Binder edits against a Burkholderiaceae response regulator

Our target is a two-component system response regulator from Burkholderiaceae, or possibly one domain of it.

Here is the target sequence: MNRENKIKIVVADDRPVVLYGLQSWFESHERFSVSLCVRSTDQLLARLKIARYDLIVLSGGMEGAQADDFALLRALRDAYPQTPIVAFTDSTDAHVLADMQRAGAAGLVSMREEARAFERVCERVISGATEIVSPRIAACCDAAAAPAWFDASPDYDLVRMSVRQFLARI

And here is the starting minibinder: SEERLRRAKEEIADLFDRFKDSTDPDERAELVERFARVATANFSSAAVDELWLVLGRNLNAFSPRELFIIDDVHEEARQ

Here is the predicted structure of the unmutated complex.
Amino acid sequence: MNRENKIKIVVADDRPVVLYGLQSWFESHERFSVSLCVRSTDQLLARLKIARYDLIVLSGGMEGAQADDFALLRALRDAYPQTPIVAFTDSTDAHVLADMQRAGAAGLVSMREEARAFERVCERVISGATEIVSPRIAACCDAAAAPAWFDASPDYDLVRMSVRQFLARI
Amino acid sequence: SEERLRRAKEEIADLFDRFKDSTDPDERAELVERFARVATANFSSAAVDELWLVLGRNLNAFSPRELFIIDDVHEEARQ
Repeated sequence: MNRENKIKIVVADDRPVVLYGLQSWFESHERFSVSLCVRSTDQLLARLKIARYDLIVLSGGMEGAQADDFALLRALRDAYPQTPIVAFTDSTDAHVLADMQRAGAAGLVSMREEARAFERVCERVISGATEIVSPRIAACCDAAAAPAWFDASPDYDLVRMSVRQFLARI
Repeated sequence: SEERLRRAKEEIADLFDRFKDSTDPDERAELVERFARVATANFSSAAVDELWLVLGRNLNAFSPRELFIIDDVHEEARQ
């Protein structure tokens, strides 16, 4: 009988704003728990040796989009084949995106998505699906595929209000 | 001092208002860089981390260039 109901996520990103944003998105969620946030490859690998997670989220160049031919993705797939990986990326290059999938990313999510699209990708990947992409990624791979619903504009008034509330507290 | 913190808060609020109203990518980059530098120079490390969490709830409000700038300034301030 499984008594743990939340999906345990490790998030790896070397950019503090992205890391904190992803943590905030998931920690308000009923089904997901961000169990660990790391800022380096060494930290990620060390923690995976001593703990089990249900999902790995990689971004910030940690997915290996630079000159490294996605070495970290490949290593994680080889070492932890039962733990799916979602890449959180700002790439729009279809070749780069396809290479991430081949290297082991079960899901790809654009950094430009709203939290709901990210959650949907994570839910599909946890259910065992592969080749899952968020709407903005799908548009990069197939110019005709972008659904209208993913075009939501930022709510700058909400961001402004949140910043002002923060300033009042400190 | 209290006066320094108060002025930093006012500058941050003004910089964000100008940022949200700007459609010029270069102006937005300059404004977000100044925003990040004022915050890291005047707020405690814990307060800066909280501010980044607040911004991170709405990552789609920022371009990849703007996020890179924020992150770069934050890392510079840490080391």

Every structure and binding effect that follows is a computed estimate that only experiments could confirm.

The first candidate is Asn58→Val + Ala61→Ile, both in the binder's third helix. In this variant, the predicted hold on the target is weaker. Neither it nor the start can be placed reliably on the target, so we have no contacts to explain the loss, and we cannot separate the two edits.

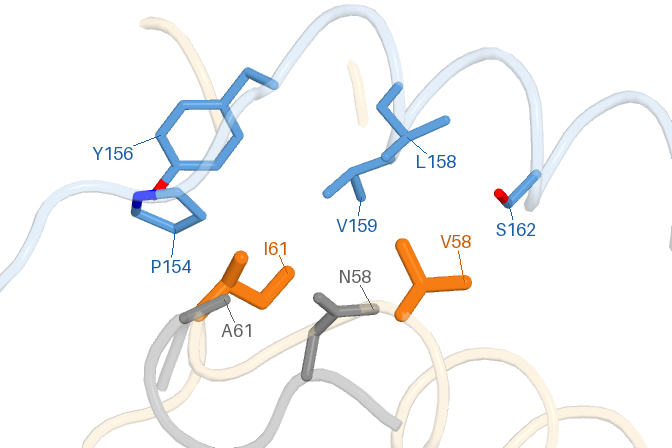
Asn58→Val + Ala61→Ile, with the old binder overlaid on the new pose, old side chains in gray, new ones in orange, and target Pro154, Tyr156, Leu158, Val159 and Ser162 in blue. These views use one predicted model apiece and draw its polar contacts as dashes; the text goes by what most predictions agree on, which may be fewer bonds.

Next is Lys9→Met + Asp71→Tyr, in the first and fourth helices. The pair compromises predicted affinity. Two charged side chains become uncharged, but the binding geometry remains uncertain, and either edit could be responsible.

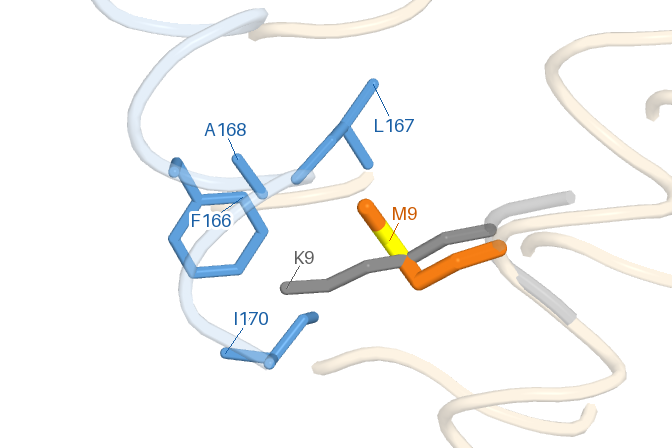
Lys9→Met near target Phe166, Leu167, Ala168 and Ile170, with the old binder overlaid on the new pose.

Now take Phe43→Tyr, in a binder loop. For this binder, the edit is expected to hinder binding. It adds only a hydroxyl to the ring, and without a trustworthy complex we cannot say why that matters.

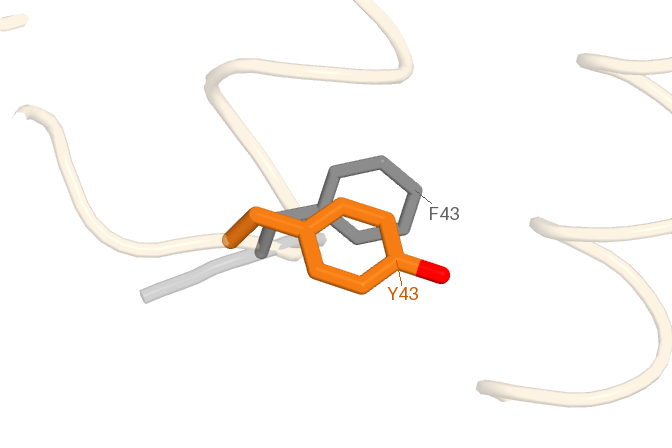
Phe43→Tyr, with the old binder overlaid on the new pose and no target residue near enough to draw.

In the Asp17→Glu variant, the modelled hold on the target is weaker. This first-helix side chain keeps its charge and grows by one carbon. Its length may matter, though we have no dependable contacts to check that against.

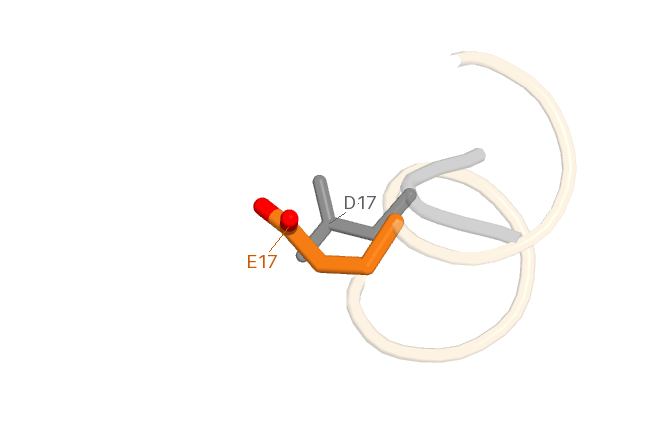
Asp17→Glu, with the old binder overlaid on the new pose and no target residue within drawing range.

The Glu50→Arg edit, in the third helix, leaves predicted affinity about the same. It reverses a charge, but in a binder with no settled position on the target, that tolerance tells us little.

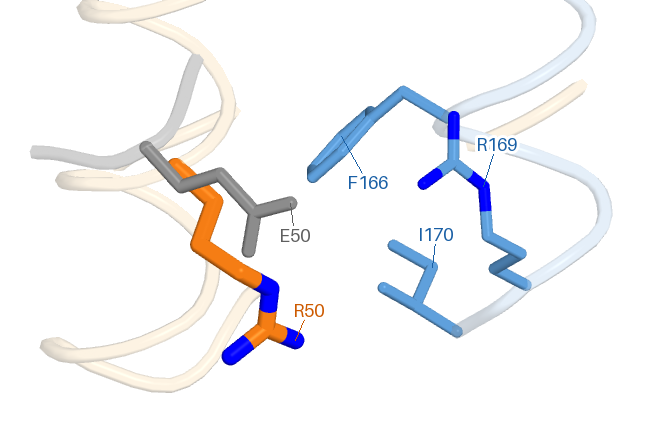
Glu50→Arg beside target Phe166, Arg169 and Ile170.

Then comes Arg78→Lys, in the fourth helix, which is computed to be roughly binding-neutral. One positive side chain replaces another, and the placement is still unresolved. The start remains the running best.

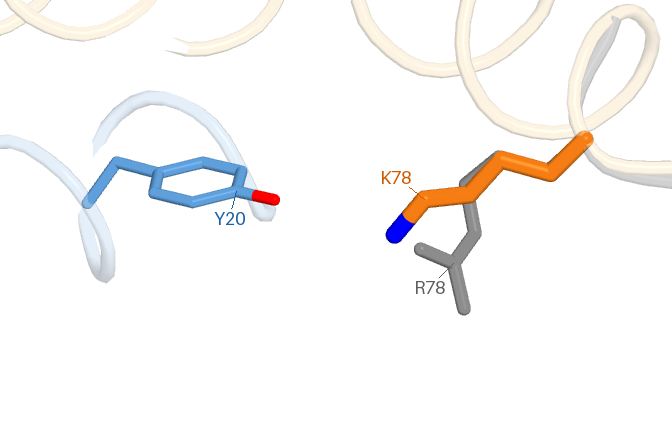
Arg78→Lys near target Tyr20, with the old binder overlaid on the new pose.

In the Trp52→Tyr + Pro64→Ser variant, the predicted hold on the target is far stronger. Where we had no reliable arrangement, we now have contacts to read. Binder Tyr52, in the third helix, rests against target Pro16, Val17 and Tyr20 and hydrogen-bonds to the backbone of Val17. Binder Ser64, in the fourth helix, hydrogen-bonds to target Arg15 and Asp90.

Tyrosine may fit where tryptophan is too bulky, and serine offers a hydroxyl that proline lacks. Both are plausible, but the edits arrive together, so neither gets sole credit. We carry both forward in the new running best.

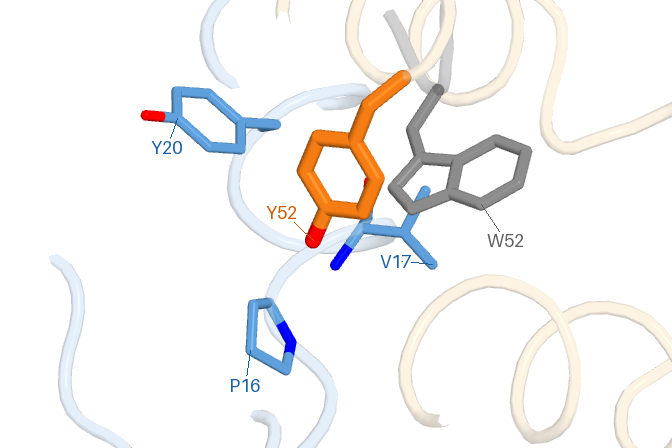
Trp52→Tyr beside target Pro16, Val17 and Tyr20.

On that background, Glu50→Ile + Ser64→Arg severely compromises predicted affinity. In the running best, binder Glu50 lies against target Phe166 and forms a salt bridge with Arg169, while binder Ser64 bonds to target Arg15 and Asp90. The candidate has no dependable placement at all. Isoleucine cannot make the salt bridge, and a long, positive arginine may crowd or repel target Arg15. We cannot tell which matters more.

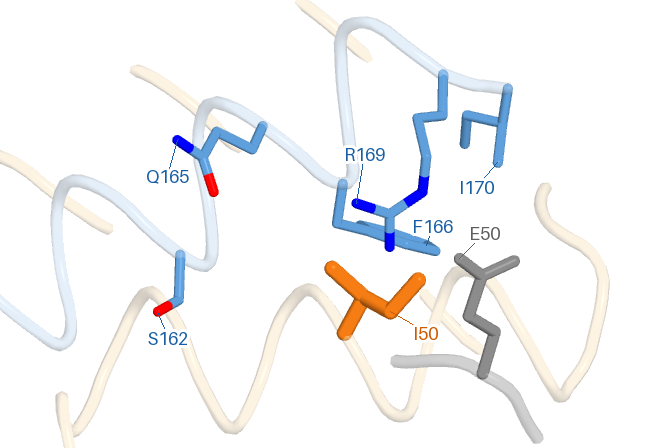
Glu50→Ile overlaid on the earlier pose, near target Ser162, Gln165, Phe166, Arg169 and Ile170.

For this binder, Asp17→Pro is predicted to hinder binding greatly. Binder Asp17 makes a salt bridge with target Arg160, and after the edit the complex is no longer well defined. Proline removes the charge and also lacks the backbone hydrogen that a helix normally uses, so it may disturb both the contact and the first helix.

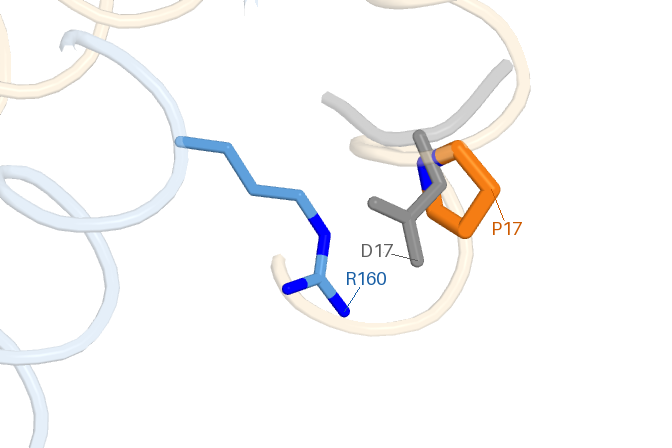
Asp17→Pro overlaid on the earlier pose, near target Arg160.

In the Phe68→Tyr variant, the computed hold on the target is stronger. Binder Phe68, in the fourth helix, has no consistent contact with the target. Tyrosine hydrogen-bonds to target Asp14 and settles against both Asp14 and Arg15. The hydroxyl is the only chemical difference, so it probably gives the ring an anchor on this charged loop. Tyr68 joins the running best.

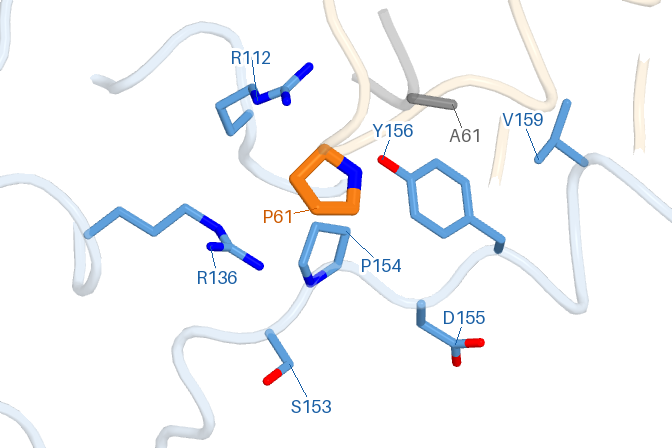
Ala61→Pro overlaid on the earlier pose, near target Arg112, Pro154, Asp155, Tyr156 and Val159.

One candidate belongs just before that edit, and is compared with the running best that still has Phe68. It is Ala61→Pro, and it sharply compromises predicted affinity. Binder Ala61 touches target Tyr156 and Val159, while the proline variant cannot be placed reliably. Proline's rigid backbone may distort the end of the third helix, and Ala61 is retained.

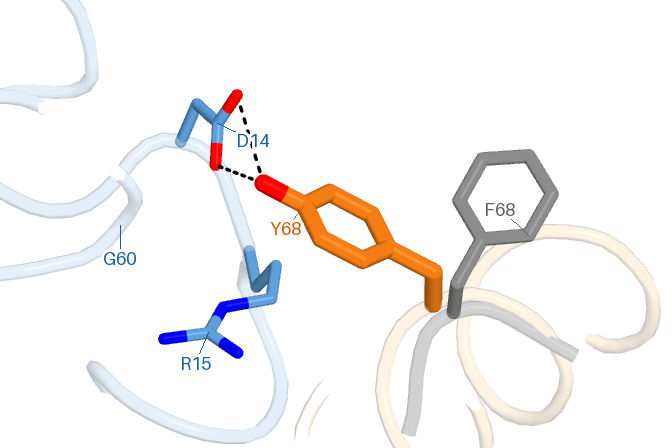
Phe68→Tyr beside target Asp14, Arg15 and Gly60.

With Tyr68 in place, Asn58→Asp is expected to hinder binding greatly. Binder Asn58 sits against target Val159. Aspartate keeps that contact and adds a hydrogen bond to target Ser162. Elsewhere, binder Phe16 gains contact with target Val163, and binder Val54 with target Phe166. Binder Arg57 loses target Ser24, and binder Lys20 approaches the similarly positive target Arg160.

These contacts do not readily explain so large a loss. One possibility is that a charge pays too much for shedding water beside a hydrophobic valine. An extra hydrogen bond is no guarantee of a better design, and we keep Asn58.

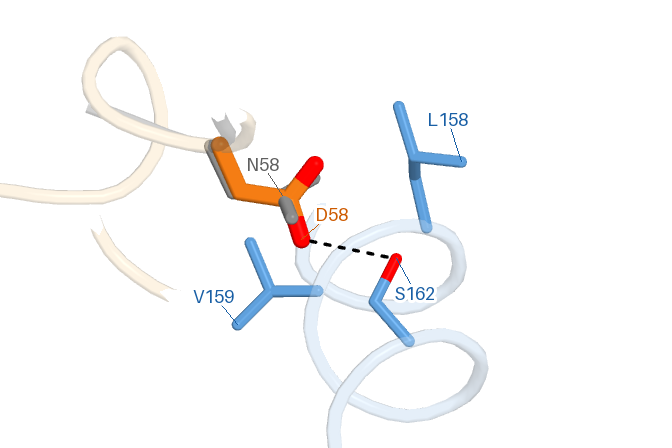
Asn58→Asp beside target Leu158, Val159 and Ser162.

In the Gly56→Ala variant, the predicted hold on the target is stronger. Binder Gly56, in the third helix, only grazes target Val17, Tyr20 and Gly21, whereas alanine nestles against Val17 and Tyr20. Binder Tyr52 also renews its contact with target Tyr20, and binder Asn60 gains a hydrogen bond to the backbone of target Glu113.

The added methyl probably fills a small gap, and may steady the helix too. Binder Lys20 approaches target Arg160 here as well, so that pairing alone is unlikely to explain the previous loss. Ala56 is carried forward.

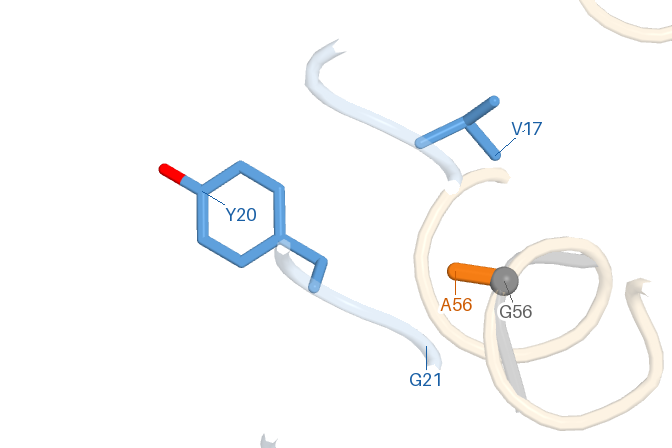
Gly56→Ala beside target Val17, Tyr20 and Gly21.

The Ala61→Tyr edit leaves modelled affinity about where it is. In the running best, binder Ala61 touches target Tyr156 and hydrogen-bonds to it through its own backbone. Tyrosine spreads across target Pro154, Asp155, Tyr156 and Val159 and bonds to the backbone of Asp155. Meanwhile, binder Asn60 loses its bond to target Glu113, and binder Lys20 is no longer close to target Arg160.

The gains and losses may cancel. Since a large ring is tolerated, proline's trouble here seems more about backbone shape than size. Ala61 stays.

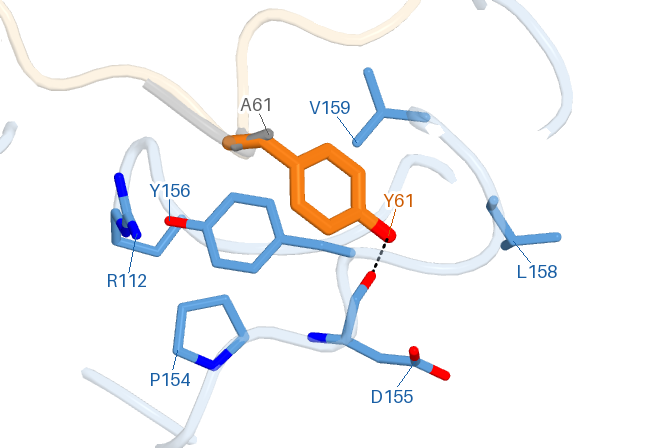
Ala61→Tyr beside target Arg112, Pro154, Asp155, Tyr156, Leu158 and Val159.

For this binder, Ile70→Met + Asp71→Ala, both in the fourth helix, is predicted to hinder binding greatly. Binder Ile70 only brushes target Val17, but binder Asp71 lies against target Arg15, Pro16 and Val17 and hydrogen-bonds to the backbone of Val17. The candidate loses any reliable placement. Alanine cannot make that side-chain bond, which makes it a reasonable suspect, but no candidate isolates either edit.

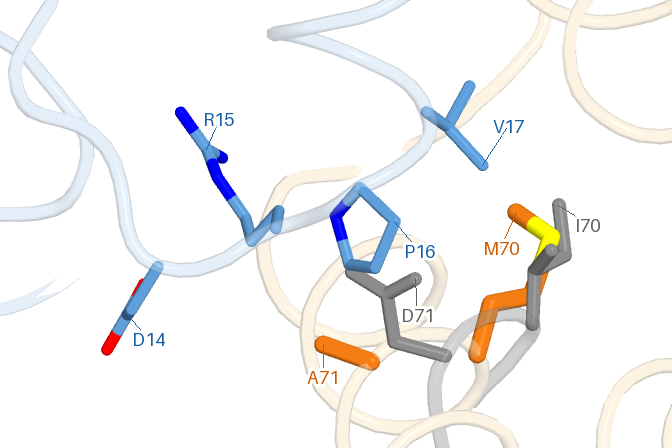
Ile70→Met + Asp71→Ala near target Asp14, Arg15, Pro16 and Val17.

The best design overall therefore carries Trp52→Tyr + Gly56→Ala + Pro64→Ser + Phe68→Tyr. It is predicted to bind far better than the start, with a confidently modelled interface.

Here is its sequence: SEERLRRAKEEIADLFDRFKDSTDPDERAELVERFARVATANFSSAAVDELYLVLARNLNAFSSRELYIIDDVHEEARQ

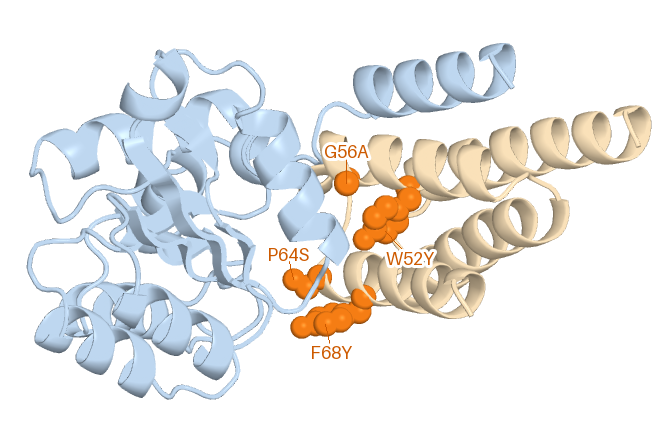
The whole final complex, with the target in pale blue, the binder in pale orange, and side chains that differ from the start as orange spheres.

So what does this target want? Around target Val17 and Tyr20, the predictions favor close packing, with alanine at binder position 56 and tyrosine at 52. At target Asp14, Arg15 and Asp90, they favor hydroxyl groups, supplied by binder Tyr68 and Ser64. Ala56 and Tyr68 are each supported by a single edit, while Tyr52 and Ser64 are supported as a pair. Binder Asp71 adds a hydrogen bond to the target backbone nearby.

The rest of the modelled interface pairs binder Asp17 and Glu50 with target Arg160 and Arg169, suggesting acidic side chains there. Binder Leu59 meets target Val18, Trp25 and Phe88, and binder Ile12, Phe43, Ala47 and Leu51 cover the hydrophobic patch of target Phe166, Leu167 and Ile170. Alanine is enough at binder position 61, and neutral asparagine is favored over aspartate at 58. Finally, the predictions favor avoiding proline at binder positions 17 and 61, and keeping the polar anchors at 50, 64 and 71, though the evidence for those anchors comes from paired edits.